# Fitting a minibinder to thymidine kinase

The target, thymidine kinase: MAQLYFYYSAMNAGKSTSLLQSSYNYRERGMNTLVMTASIDDRYGKGKVASRIGIESDAQVFSSHDNLIEMITAAHQENHLSCVLVDECQFLSKEQVKQLTYIVDKIDIPVLCYGLRTDFQGELFSGSHYLLAWADKLVELKTICHCGRKANMVVRLDGEGKVMREGEQVAIGGNESYESVCRKHFREFIWD

The starting binder, 64 residues long: QSEIIKEILDILDEINDILDEIIEEIIEEAEGNPEYVDEYQEIIEELQEIQITLFQIMEILRRQ

This is the structural model for those sequences.
Amino acid sequence: MAQLYFYYSAMNAGKSTSLLQSSYNYRERGMNTLVMTASIDDRYGKGKVASRIGIESDAQVFSSHDNLIEMITAAHQENHLSCVLVDECQFLSKEQVKQLTYIVDKIDIPVLCYGLRTDFQGELFSGSHYLLAWADKLVELKTICHCGRKANMVVRLDGEGKVMREGEQVAIGGNESYESVCRKHFREFIWD
Amino acid sequence: QSEIIKEILDILDEINDILDEIIEEIIEEAEGNPEYVDEYQEIIEELQEIQITLFQIMEILRRQ
């Protein structure tokens, strides 16, 4: 039986590498994959994976109102899919997560979702909320805070390295960077 | 699916549990030695890539 996976991390950088390794593992066995990513930051253009390592692939781009059942079944009919990989899955809508469960349950294609759990203010993303609730497998990609403790949260840094307390959930362009921190330091930076 | 595949899946799952335990030990070492966090993070990332590969193999085997 196919399963729905949520690979989540407190840091963005390692997730794209893990997704691409997963796709490579299937393709090494002669199995086709479909890579999908959110259209929130469109700098790489339509159909390109927006990743920090700059990998060029034929990814399908989705927005929160796209019907993922239609997109995936069309790709599957054109070329049989052994797996669907979804990058930036935190941006999925509730309906889209439900559509991915349909792909798993009715079409029998495994779906591997990669993304963040919470934003830089500690709030859940919409897709992460429903993936935590409905995924068959939850896989934490672990990172370490600068203090050596397990990092569970993320902070956003401005161009001078200072922690930002306010801003849009999604930053589009700029000198911002992100750092994984433990909840104790997150509290000190954001809540205190 | 065959009993042999089920036994292999159980073994792979046990290996993933061992890797989780190793990663938790590395995190404990990092807490005691924060000046080496970057080195510990690299090791954790390598171990997790192995875990991800094992999960993919298990998924492929379940579909056999």

The binder's two helices faced a site with two ends. One was the target's L141–K150 loop, met by binder residues including I27, A30, V37 and I44. The other included the target's strand residues Y5 and Y7, helix residues S22 and Y26, and loop residues D108 and P110, met by the later turns of the binder's second helix.

Each candidate was made from the running best and compared with it. All structures and binding effects here were inferred by computation, not observed.

## 1. T53E/I60V

Introducing T53E/I60V left the binder's predicted affinity about unchanged. In the second helix, T53 had hydrogen-bonded to the target's N25, which E53 only grazed. The shorter V60 kept the target's M31 but lost Y26. Neither lost contact seemed essential, and the starting design remained the running best.

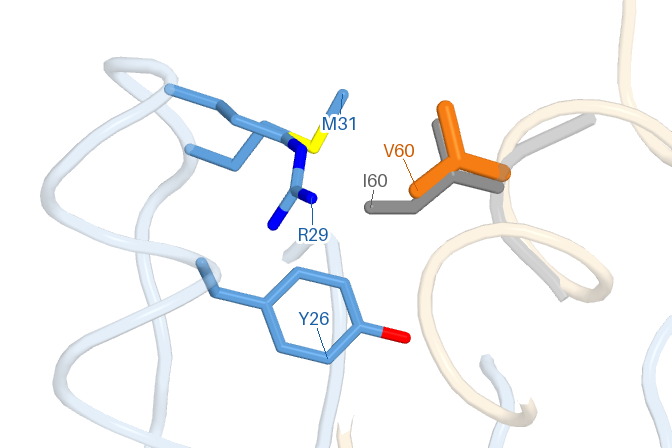
I60V near target Y26, R29 and M31, with the old side chain gray, the new one orange and target residues blue. Dashes in these pictures mark polar contacts in a single prediction; some don't hold up in repeat predictions, and the text doesn't count them.

## 2. I27L/E42R/E45N/F55Q

Once I27L/E42R/E45N/F55Q was introduced, the design became a tighter binder in the model. In the first helix, L27 kept the target's K150 and also reached I144. In the second, Q55 traded phenylalanine's packing on target K137 and V139 for a hydrogen bond to Y7. Positions 42 and 45 made no lasting contact before or after. No replacement could be credited alone, and all four were carried forward.

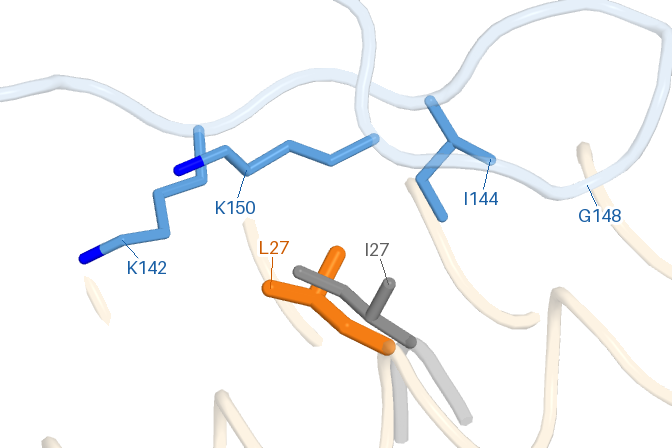
I27L near target K142, I144, G148 and K150.

## 3. Q41K/Q56R

With Q41K/Q56R, predicted binding was enhanced. K41 gave up glutamine's hydrogen bonds to the target loop's backbone but still lay against I144. R56 lost hydrogen bonds to target Y7 and Y26, packing instead on Y26, C83 and L85. The binder also shifted: its E24 paired with target K142, and its I52 met target Y114. The new seating may have outweighed the lost bonds. This became the running best.

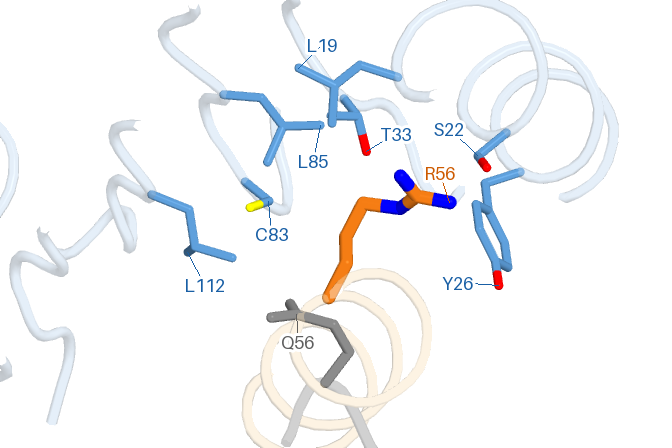
Q56R near target S22, Y26, C83, L85 and L112.

## 4. E31Y/R56I

As I read the predictions, E31Y/R56I was a gain for binding. Y31, like the glutamate before it, made a backbone hydrogen bond with target G148 and rested on R149. I56 lost target C83 but kept Y26 and L85. Isoleucine plausibly suited these greasy neighbors without the cost of burying a charge, though its effect was not isolated. Both replacements were carried forward.

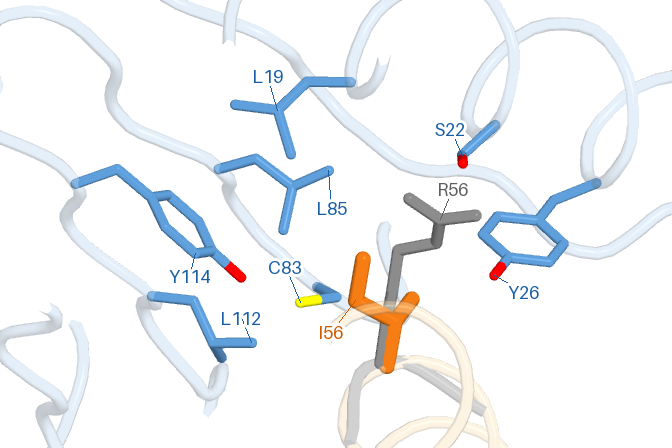
R56I near target Y26, C83, L85 and Y114.

## 5. K41T/I57V

Introducing K41T/I57V made little difference to computed affinity. T41 only brushed target I144, on which lysine had packed, and V57 lost isoleucine's contact with target Y26. Both contacts were probably peripheral. The running best stayed as it was.

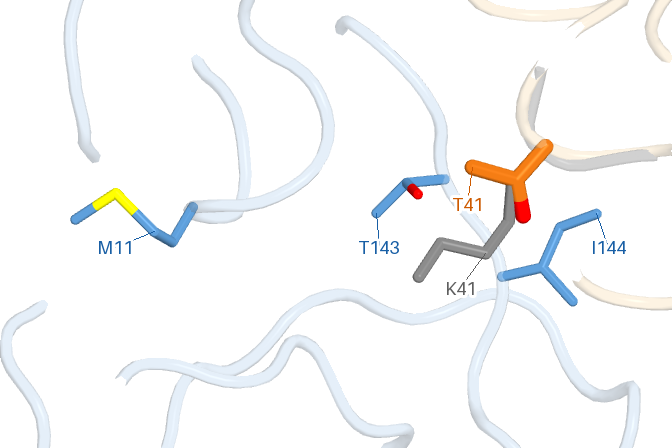
K41T near target M11, T143 and I144.

## 6. E24D/K41Q/Q55R/R63Q

With E24D/K41Q/Q55R/R63Q in place, the design was predicted to bind far more weakly. The shorter D24 lost the salt bridge to target K142, R55 lost the hydrogen bond to target Y5, and Q63 lost the salt bridge to target D108. Binder E49 also let go of target K15 and S18. Q41 regained its bonds to the loop backbone, apparently too little to offset these losses. The candidate was set aside.

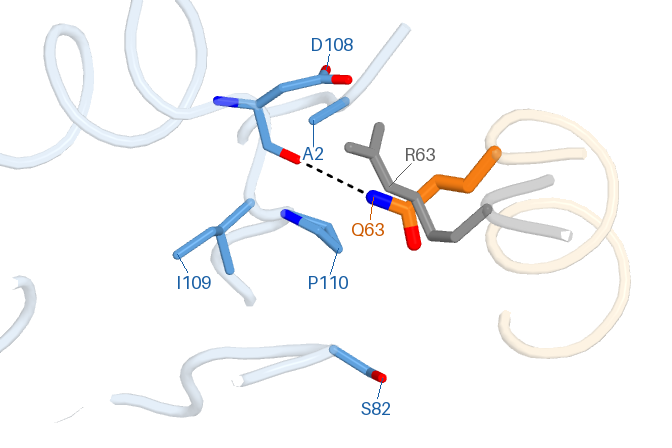
R63Q near target A2, S82, D108 and P110.

## 7. I44Q/R63K

For the I44Q/R63K mutant, predicted binding was greatly diminished. No reliable placement emerged, so there were no new contacts to inspect. I44 had packed on target I144, and R63 had engaged target D108 and P110. Lysine preserved the charge, which made the polar glutamine at 44 a reasonable but unproven suspect. Neither was kept.

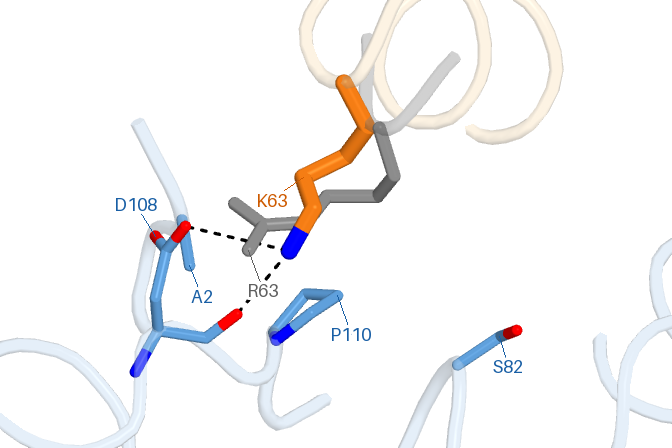
R63K near target A2, S82, D108 and P110.

## 8. A30V/I44G

To my eye, A30V/I44G was a large loss for modelled binding. V30 still packed on target I144, but G44 had no side chain to do so, and glycine tends to destabilize helices. Binder Y31 also lost its backbone bond with target G148, perhaps because the bulkier valine nudged the loop. The pair was dropped.

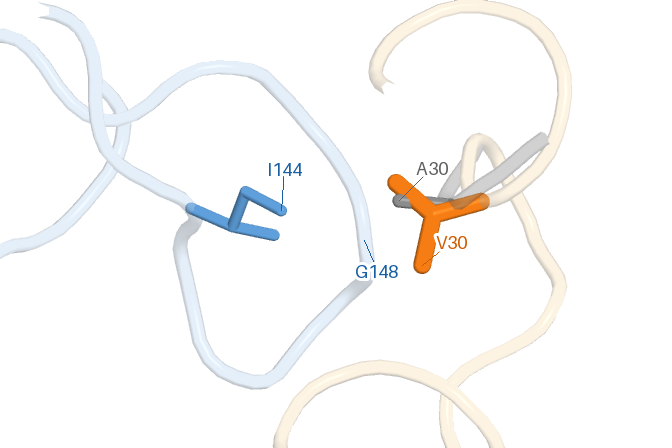
A30V near target I144 and G148.

## 9. E59K/R63E

Introducing E59K/R63E decreased the predicted affinity. K59 kept the hydrogen bond to target Y5 and added packing on L112, but binder Q55 lost its hold on that tyrosine. E63, now carrying the same charge as target D108, turned to H80 and S82 instead. These new contacts apparently did not compensate, and the running best stood.

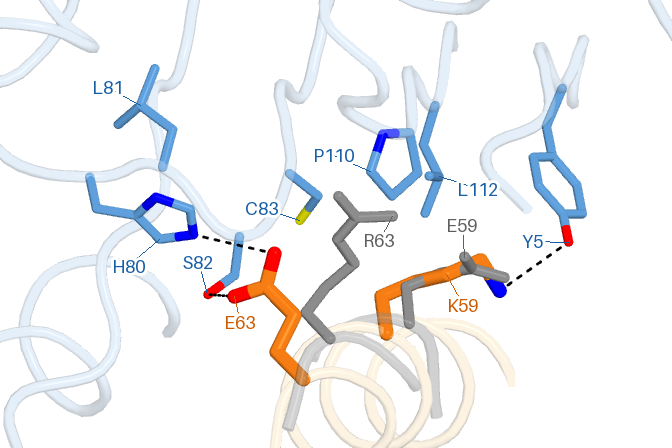
E59K and R63E near target Y5, H80, S82, P110 and L112.

## 10. V37Y/K41Y

Once V37Y/K41Y was introduced, the model indicated a weaker binder. Both tyrosines still touched target I144, with Y37 also reaching C145 and Y41 reaching M11. However, binder L27 and I44 both lost I144, suggesting that the large rings displaced better-fitting aliphatic contacts. Neither was carried forward.

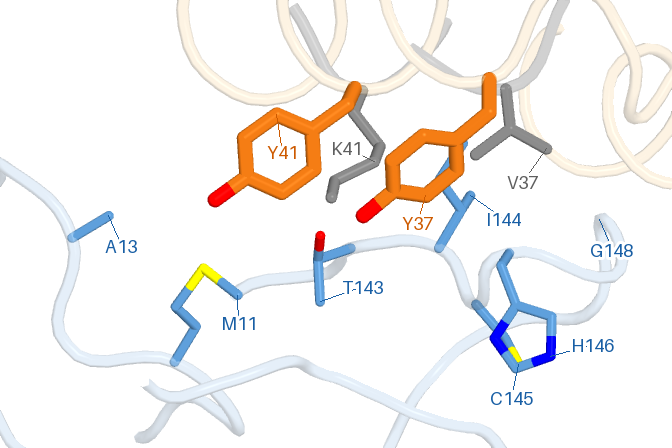
V37Y and K41Y near target M11, I144, C145 and H146.

## 11. I44A/T53H/Q55R/R63Q

In the I44A/T53H/Q55R/R63Q mutant, computed binding fell sharply. The binder could not be placed with confidence. The replacements removed side chains that had engaged target I144, Y5 and D108, along with T53, which had only skimmed target S22 and Y26. The cause could not be assigned, although I44 was again involved. The candidate was discarded.

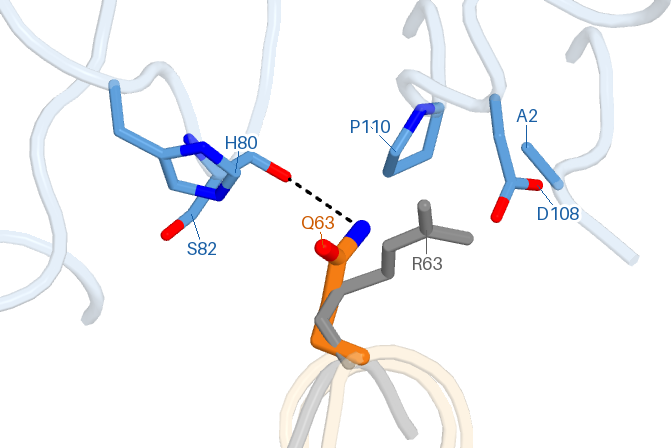
R63Q near target A2, H80, S82, D108 and P110.

## 12. K41E/I44Q

The way I see it, K41E/I44Q was a major predicted loss. E41 still lay on target I144, but Q44 left it and hydrogen-bonded to the backbone of target K142. The binder shifted, separating its E49 from target K15 and S18, and its I52 from target Y7. A polar bond seemed a poor substitute for hydrophobic packing, though the charge reversal at 41 may have contributed. The running best was retained.

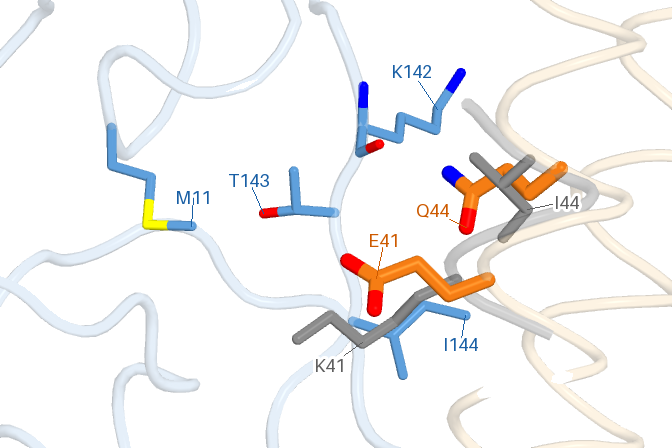
K41E and I44Q near target M11, K142, T143 and I144.

## 13. I56K/E59D

Introducing I56K/E59D greatly decreased the expected affinity. K56 kept target Y26 but exchanged L85 for C83, bringing a charge to a largely nonpolar patch. Arginine had been accommodated there earlier while reaching L85, so charge alone seemed an incomplete explanation. D59 preserved contacts with target Y5 and P110, while binder E49 lost its salt bridge to target K15. Both replacements were dropped.

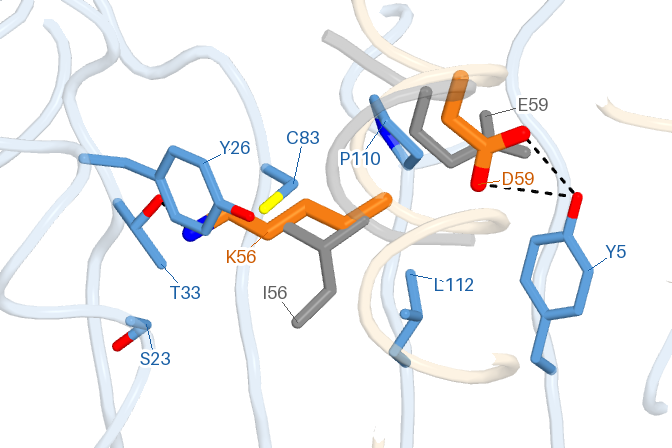
I56K and E59D near target Y5, Y26, C83 and P110.

## 14. E28D/R63Q

With E28D/R63Q introduced, the design was predicted to bind about as tightly as before. Position 28 had no persistent target contact either way. Q63 gave up arginine's bonds to target D108 and rested on S82 and P110. That salt bridge therefore looked dispensable, and R63Q alone was unlikely to explain candidates 6 and 11. The running best did not change.

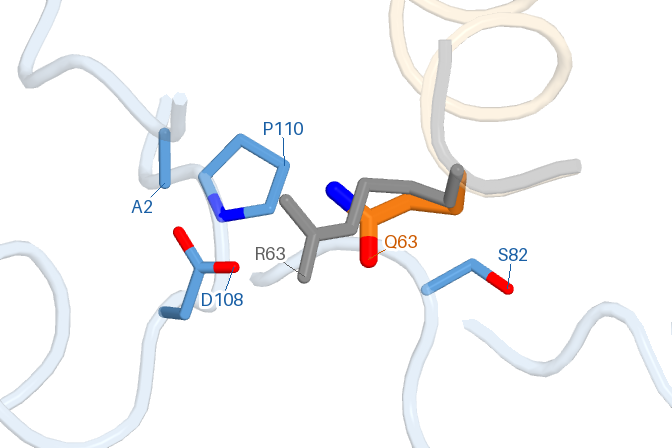
R63Q near target A2, S82, D108 and P110.

## 15. A30G/E59R

For the A30G/E59R mutant, modelled binding was strongly diminished. G30 lost alanine's packing on target I144 and may have loosened the first helix. R59 kept target Y5 and P110, yet binder Q55 lost its bond to Y5, as it had beside K59. Binder I52 also left target Y7 and L141. Either replacement could have been responsible, and neither was kept.

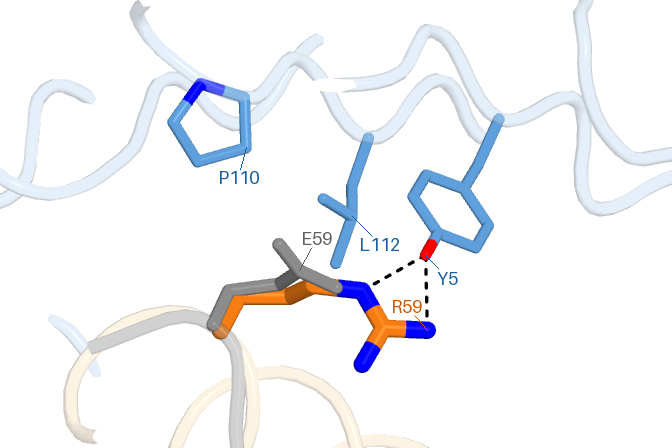
E59R near target Y5, P110 and L112.

## 16. E24P/I57P

I read E24P/I57P as a loss for predicted binding. P24 could not make the salt bridge to target K142, while P57 still touched target Y26. Proline lacks the backbone NH needed within a helix, so placing one in each helix probably added strain. The pair was set aside.

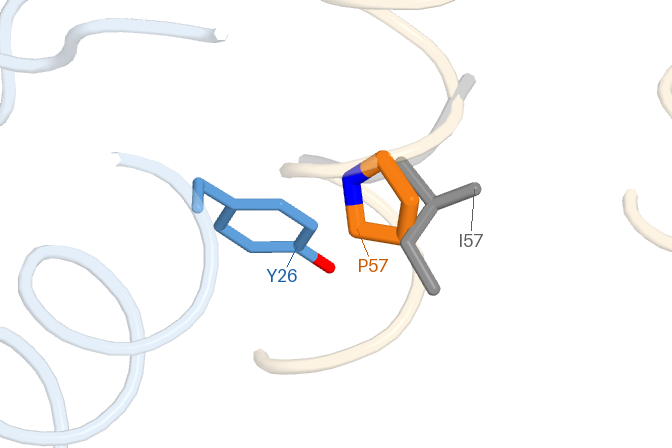
I57P beside target Y26.

## 17. L27Y/E59D

Introducing L27Y/E59D lowered the computed affinity. Y27 kept target I144 and K150 and hydrogen-bonded to the backbone of T143. Around it, binder A30 lost target I144 and binder Y31 lost its backbone bond with target G148, suggesting crowding. D59 held target Y5 but fell short of P110. The running best stood.

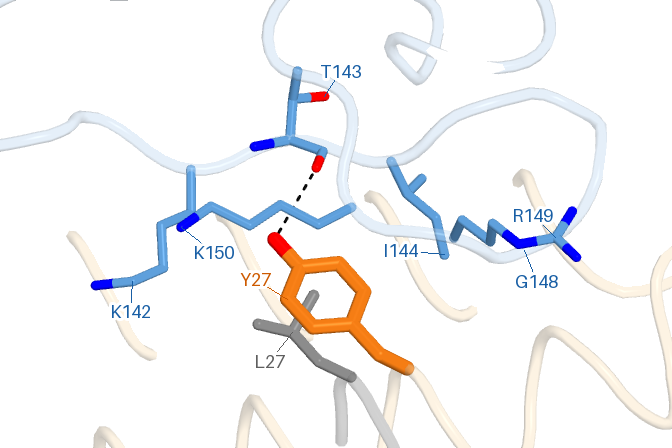
L27Y near target K142, T143, I144, G148, R149 and K150.

## 18. L27I/I44E

Once L27I/I44E was introduced, the design became a much weaker binder in the prediction. I27 kept leucine's contacts with target K142, I144 and K150. E44 abandoned target I144 and scarcely reached K142 or T143. A charge in place of hydrophobic packing was the likelier cause, and neither replacement was kept.

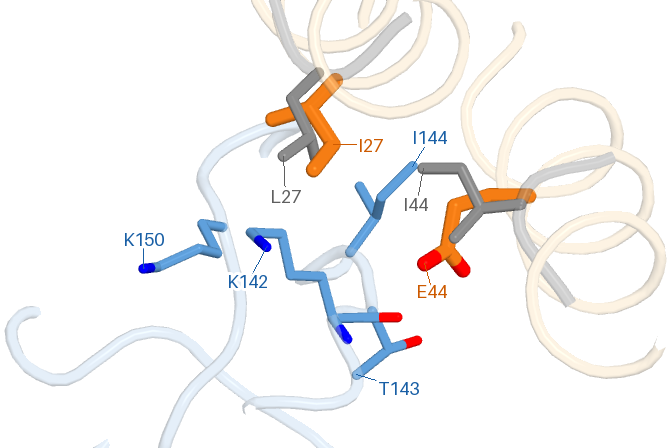
L27I and I44E near target K142, T143, I144 and K150.

## The overall best

Candidate 4 was the best design, differing from the start by I27L/E31Y/Q41K/E42R/E45N/F55Q/Q56I. It was predicted to bind far better than the starting binder, with a confidently modelled interface.

Its sequence: QSEIIKEILDILDEINDILDEIIEEILEEAYGNPEYVDEYKRIINELQEIQITLQIIMEILRRQ

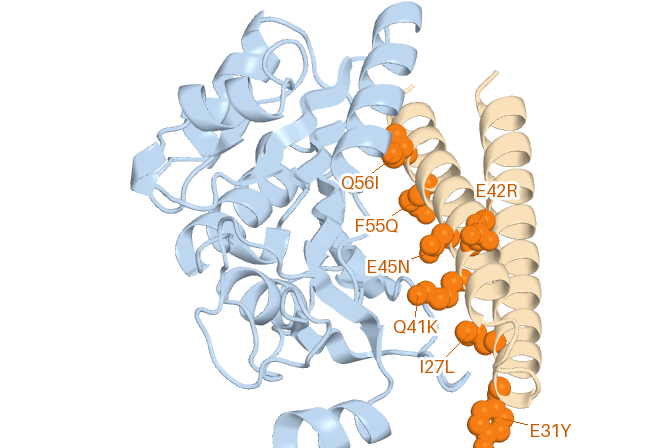
The whole final complex, with the target pale blue, the binder pale orange and side chains that differ from the start as orange spheres.

## What this target wants from a binder

At the loop end, the predictions favored compact hydrophobic side chains around target I144: binder L27, A30, V37 and I44. Every candidate that replaced I44 fared far worse, although each also carried other changes. Binder Y31 and Q48 bonded to the loop's backbone, while E24 and E49 supplied acidic partners for target K142 and K15.

At the other end, the predictions favored hydrophobic binder residues at 52, against target Y7, Y114 and L141, and at 56, against target Y26 and L85. Binder Q55 and E59 hydrogen-bonded to target Y5. Every candidate replacing E59 lost ground despite keeping that position's bond, so the bond alone did not explain the trend, and accompanying replacements may have contributed.

Binder positions 28, 41, 53, 57, 60 and 63 tolerated some change. The predictions argued against polar or very small residues at 44, tyrosines crowding the loop from 27 or from 37 and 41 together, and glycine or proline within the helices. They favored preserving the fit at both ends over adding a contact that displaced its neighbors.